A phenylalanine on a strand of this bacterial TfoX N-terminal domain-containing protein marks the site, along with a nearby histidine and several glutamates. The binder is a nanobody, numbered sequentially rather than by an antibody scheme. All structures and outcomes here are computed predictions, untested by experiment.

Target: MPNIEAVWARIQEHESEEFHQIRGKAFHYGMFGGSIALSTTNQQIAKSDFEKALERVPLRNTVPVQDLRGPSYIYAILMDKRIRQNDW

Starting binder: QVQLVESGGGLVQAGGSLRLSCAASGSTSNLIRTGWYRQAPGKQRELVAAINRHGLEWYADSVKGRFTISRDNAKNTVYLQMNSLKPGDTAVYYCNLKRKLRGELAYYWGQGTQVTVSS

At the start, the binder's CDR2 loop lies against target Ser16, His28, Phe32, Ala37 and Leu38, while CDR3 reaches Gln12, Glu13, Glu15 and Glu17. Each round mutates the best design so far and is compared with it. Only improvements are kept.

Q: Would K100Y, in CDR3, disrupt binding to the target?

A: Yes, predicted binding is weaker. Binder Lys100 forms a salt bridge with target Glu17, rests against Glu13 and hydrogen-bonds to its backbone. With tyrosine, no reliable binding pose emerges, perhaps because this acidic patch needs the positive charge.

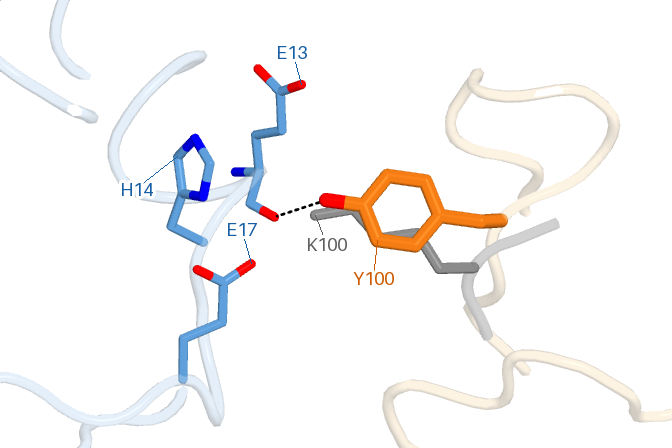
K100Y beside target Glu13, His14 and Glu17, with the old side chain gray, the new one orange and target residues blue. Here and below, any dashes link polar atoms that lie close in one sampled model; the discussion ignores those that don't recur across predictions.

Q: Do L105I and Y107F, both in CDR3, improve or worsen binding?

A: Neither; the prediction looks neutral. Binder Leu105 only grazes target Gln12 and Glu13, and Tyr107 hydrogen-bonds to Gln12. Neither replacement holds a contact, and binder Lys100 loses its backbone hydrogen bond, so these interactions seem dispensable here.

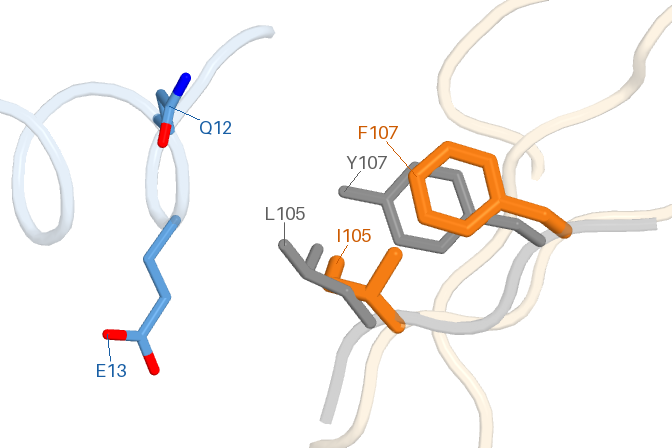
L105I and Y107F near target Gln12 and Glu13.

Q: If the binder carried N52L and L56Y in CDR2, would binding get stronger?

A: No, it is predicted to weaken sharply. Binder Asn52 hydrogen-bonds to target His28, and Leu56 sits against Ala37 and Leu38. The variant has no convincing pose. Leucine cannot make that side-chain hydrogen bond, though either mutation could be responsible.

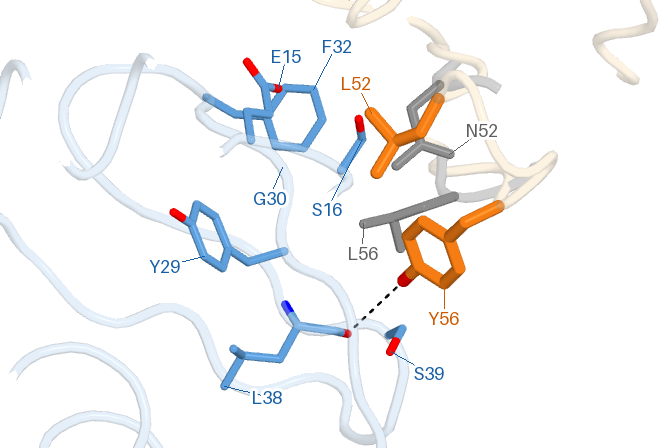
N52L and L56Y, with target Ser16, Phe32, Leu38 and Ser39 among the residues drawn.

Q: What do L56F and W58I, in CDR2, do to binding?

A: They enhance predicted binding and are carried forward. Binder Phe56 keeps leucine's contacts with target Ala37 and Leu38 and adds His28 and Ser39. Ile58 touches target Gly30 and Ala37 as well as Phe32, tryptophan's only partner. Together they seem to fit the strands better.

Elsewhere, binder Arg33 gains a salt bridge to target Glu15 and a hydrogen bond to the Met31 backbone, and binder Lys98 bonds to the Gln12 backbone. Binder Ala50 leaves target Phe32, and Lys100 loses its backbone bond.

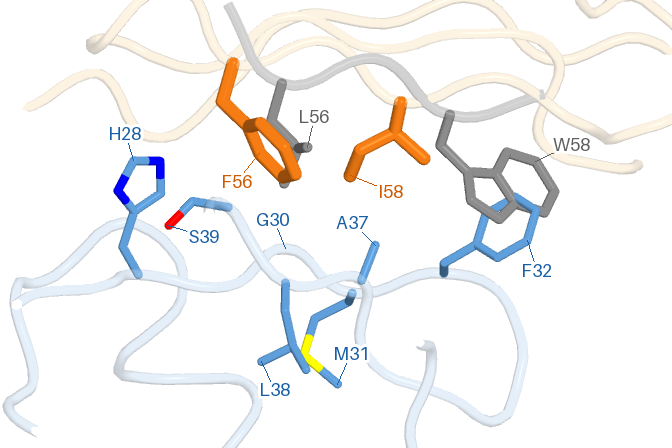
L56F and W58I beside target His28, Gly30, Phe32, Ala37, Leu38 and Ser39.

Q: What is the verdict on L105F in CDR3: tighter, looser or the same?

A: Much looser, by prediction. Binder Leu105 now rests on target Glu13, and phenylalanine reaches Gln12 too. However, binder Arg33 loses its salt bridge to target Glu15, and Lys98 loses its Gln12 bond and its packing against Glu15. The ring may push its neighbours out of position.

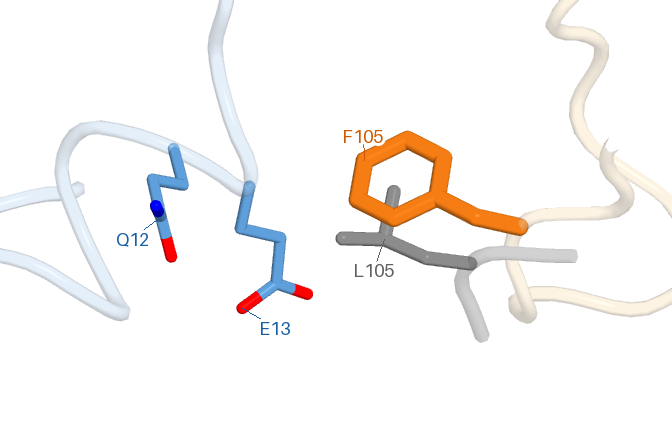
L105F next to target Gln12 and Glu13.

Q: Is the CDR3 variant L101E worth pursuing for binding?

A: Not for binding, which is predicted to stay about the same. Neither side chain keeps contact with the target, probably explaining why the added charge is tolerated. Packing against target Glu15 merely passes from binder Lys98 to Arg33.

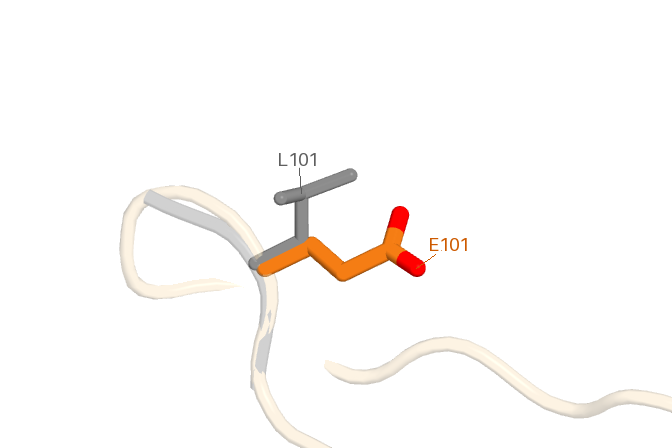
L101E, with no target residue close enough to draw.

Q: Would R53Q in CDR2 and K100S in CDR3 disrupt binding?

A: Yes, severely, according to the prediction. Binder Arg53 hydrogen-bonds to the backbone of target Ser16, while Lys100 engages Glu13 and Glu17. The variant finds no dependable pose. Removing two positive charges beside an acidic surface is a plausible cause, but their shares cannot be separated.

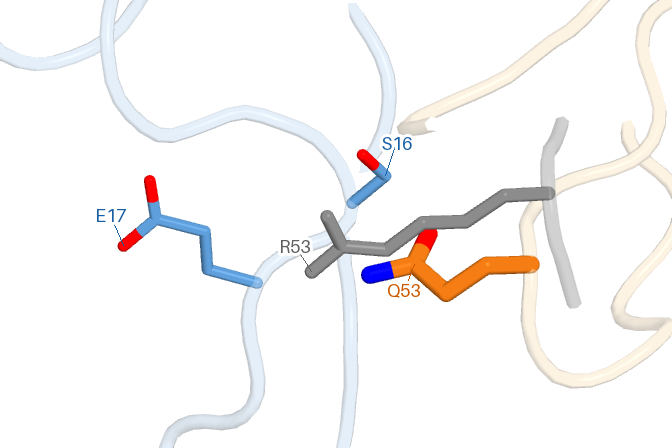
R53Q near target Ser16 and Glu17.

Q: Do R33K in CDR1 and L105I in CDR3 improve or worsen binding?

A: They worsen predicted binding. Binder Lys33 preserves arginine's links to target Glu15 and Met31, and Ile105 still touches Glu13. Packing against Glu15 shifts from binder Lys98 to Lys33. Such similar contacts do not explain the decline.

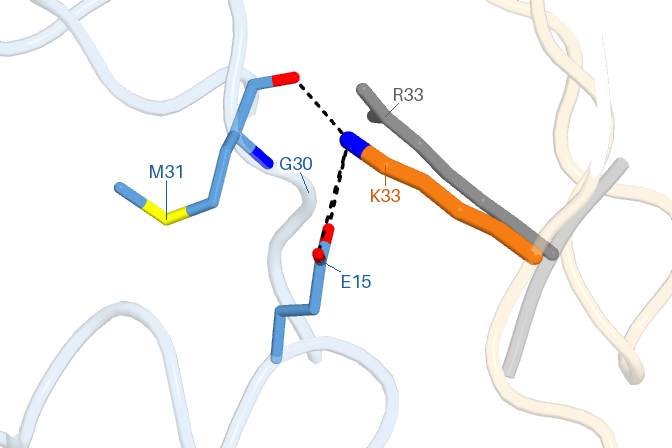
R33K beside target Glu15, Gly30 and Met31.

Q: With I58V in CDR2 and K100S in CDR3, would binding get stronger?

A: No, it is expected to become far weaker, with no reliable pose. Valine trims the side chain covering target Gly30, Phe32 and Ala37, and serine removes the charge paired with Glu17. Losing binder Lys100 may be enough, so this says little about valine.

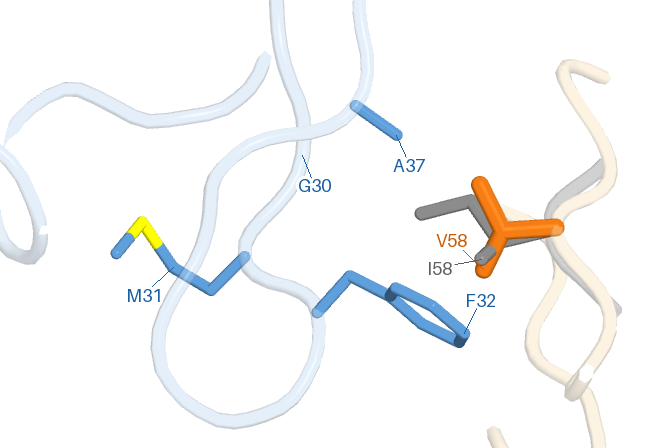
I58V beside target Gly30, Met31, Phe32 and Ala37.

Q: What do N52D in CDR2 and E104K in CDR3 do to binding?

A: They strengthen predicted binding, and both are kept. Binder Asp52 retains asparagine's hydrogen bond to target His28 but no longer touches Ser16. Binder position 104 has no lasting contact before or after. Binder Lys100 regains its bond to the target Glu13 backbone, and Arg33 replaces Lys98 in packing against Glu15. Aspartate may be a better partner for histidine, or lysine may suit the acidic surface from a distance; the pair leaves this open.

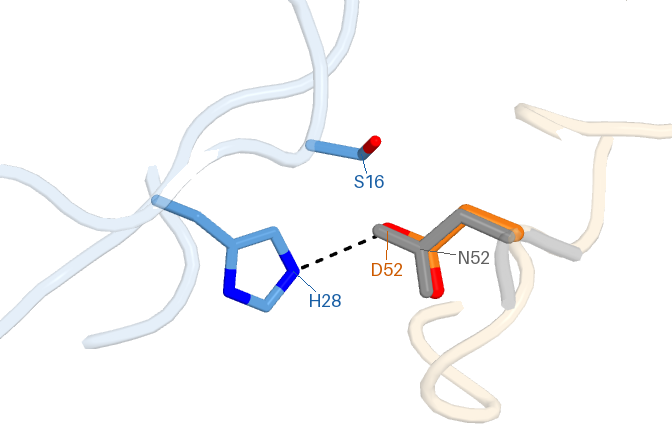
N52D near target Ser16 and His28.

Q: What is the verdict on R33D in CDR1 with K100I in CDR3: tighter, looser or the same?

A: Far looser in the prediction, with no credible pose. Binder Arg33 and Lys100 form salt bridges with target Glu15 and Glu17, respectively. Reversing one charge and removing the other probably trades attraction for repulsion.

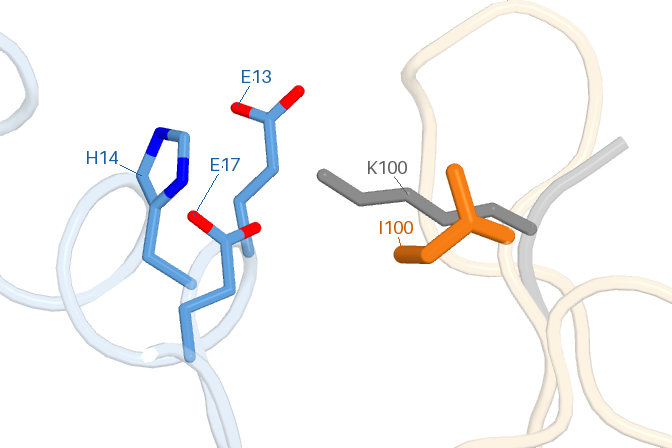
K100I near target Glu13, His14 and Glu17, with the variant laid onto the earlier design's pose.

Q: Is the CDR2 variant with F56Y and I58L worth pursuing?

A: No, it is predicted to bind much worse. Binder Tyr56 keeps target His28 and Ser39 and hydrogen-bonds to the Leu38 backbone, but stops packing against Ala37 and Leu38. Binder Leu58 keeps only target Ala37, losing Gly30 and Phe32. The new bond apparently cannot repay the lost nonpolar contact.

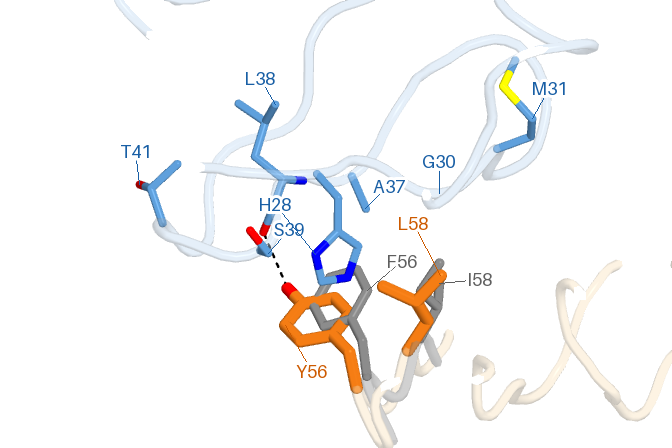
F56Y and I58L beside target His28, Gly30, Ala37, Leu38 and Ser39.

Q: Would H54Y in CDR2 and K100N in CDR3 disrupt binding?

A: Yes, the predicted loss is large, and no trustworthy pose remains. Binder His54 bonds to the target Ser16 backbone and leans on His28. Tyrosine may fit poorly there, but asparagine also removes the Lys100 salt bridge, which could alone account for the loss.

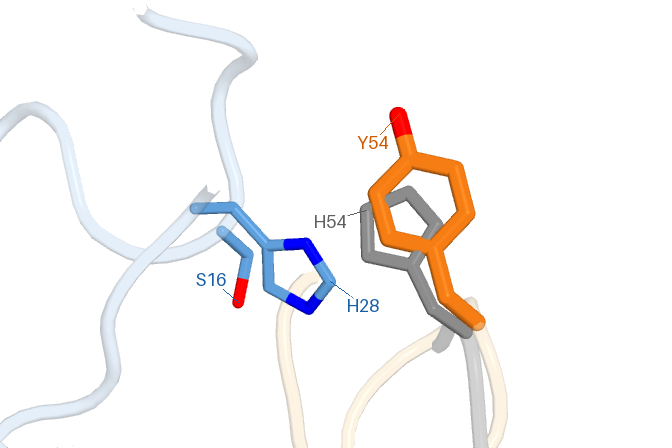
H54Y near target Ser16 and His28.

Q: Do R33K in CDR1 and L105Y in CDR3 improve or worsen binding?

A: They greatly worsen modelled binding. Binder Lys33 keeps the salt bridge to target Glu15 but drops the Met31 bond. Binder Tyr105 adds contact with target Gln12 and a bond to the Glu13 backbone, while Lys100 stops packing against Glu13. As with phenylalanine, a ring at 105 may crowd its neighbours, although R33K could contribute.

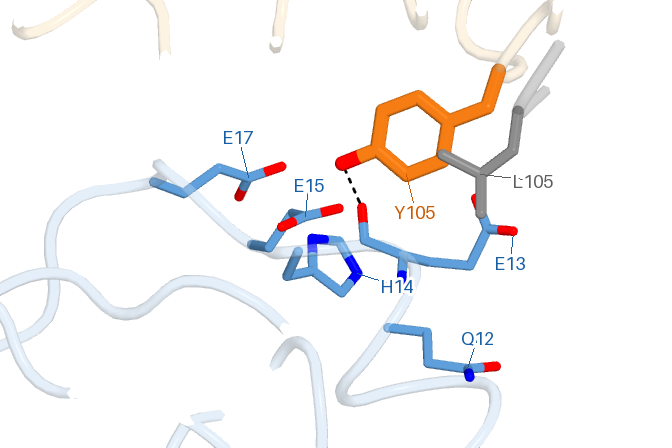
L105Y near target Gln12, Glu13, Glu15 and Glu17.

Q: If the binder carried Y107D in CDR3, would binding get stronger?

A: No, predicted binding stays about the same. By now binder Tyr107 has no persistent target contact, and aspartate makes none either. Binder Lys98 loses its bond to the target Gln12 backbone at little apparent cost.

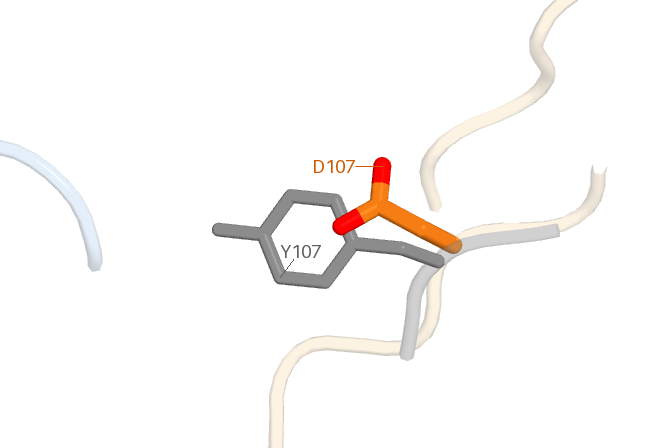
Y107D, with no target residue near enough to show.

Q: What does D52E, in CDR2, do to binding?

A: It severely impairs predicted binding. Binder Asp52 hydrogen-bonds to target His28, whereas glutamate yields no reliable pose. The charge is unchanged, so the extra methylene group probably makes the side chain too long for this spot.

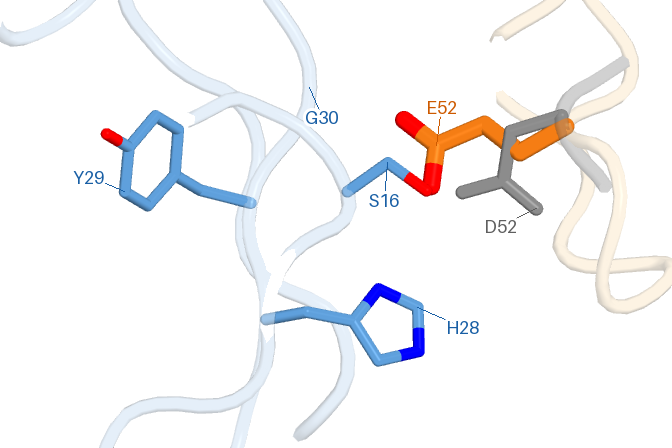
D52E among target Ser16, His28, Tyr29 and Gly30.

Q: What is the verdict on I58P in CDR2: tighter, looser or the same?

A: Tighter, as predicted, so it is kept. Binder Pro58 retains target Phe32 and Ala37 but gives up Gly30. Binder Ala60 now meets target Phe32, and Lys100 adds a salt bridge to Glu13, while Arg33 loses its links to Glu15 and Met31. Proline's compact, rigid ring may let the binder settle differently around the phenylalanine.

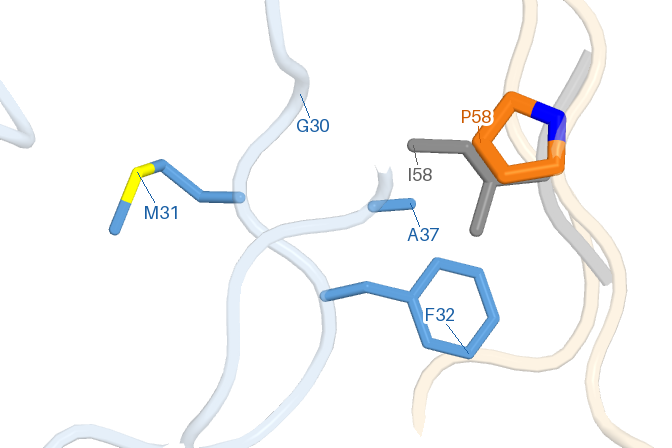
I58P beside target Gly30, Met31, Phe32 and Ala37.

Q: Is the variant with I32E in CDR1 and Y59F in CDR2 worth pursuing?

A: No, it is expected to bind far worse and has no convincing pose. Binder Ile32 rests against target Glu15, while Tyr59 only brushes target Phe32. Placing glutamate beside glutamate is the likelier problem, though neither mutation is tried alone.

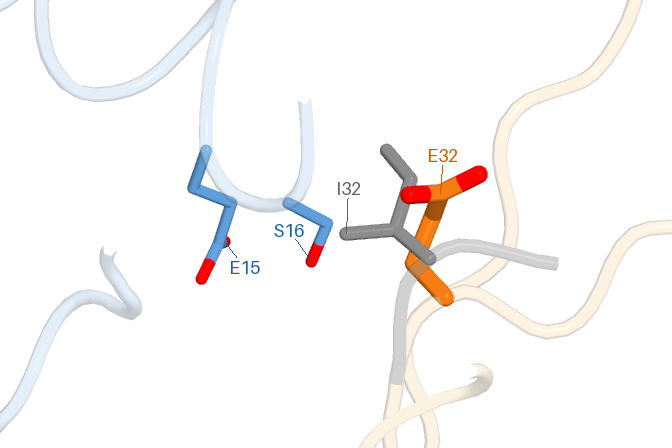
I32E near target Glu15 and Ser16.

The best design overall carries N52D, L56F, W58P (by way of isoleucine) and E104K. It is predicted to bind far better than the start, with a confidently modelled interface.

Final binder: QVQLVESGGGLVQAGGSLRLSCAASGSTSNLIRTGWYRQAPGKQRELVAAIDRHGFEPYADSVKGRFTISRDNAKNTVYLQMNSLKPGDTAVYYCNLKRKLRGKLAYYWGQGTQVTVSS

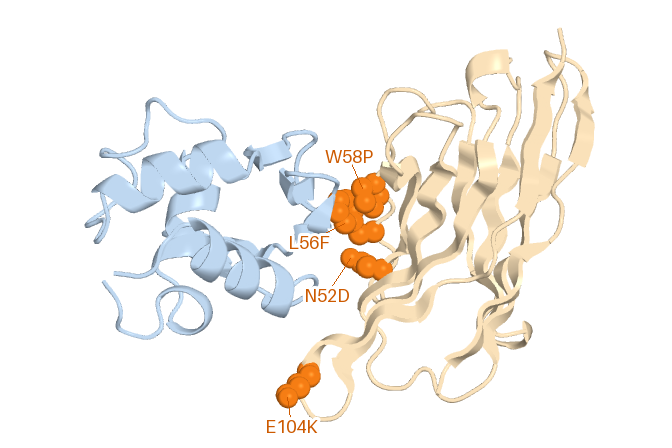
The final complex, with the target pale blue, the binder pale orange and side chains that differ from the start as orange spheres.

Against the target's strands, the predictions favor nonpolar side chains: binder Phe56 across target His28, Ala37, Leu38 and Ser39, and a compact Pro58 joining Leu47 and Ala60 around target Phe32. They favor a short hydrogen-bonding partner for target His28, here binder Asp52, with Arg53 and His54 holding target Ser16.

Against the acidic patch they favor positive charge, above all binder Lys100 at target Glu13 and Glu17, along with Lys98 at Glu15. Binder Ile32 and Leu105 supply nonpolar contact nearby, while positions 101 and 107 look tolerant. The predictions argue against replacing Lys100, lengthening Asp52 or putting an aromatic ring at 105. Paired mutations also caution against tyrosine at 56 and acidic residues at binder positions 32 and 33.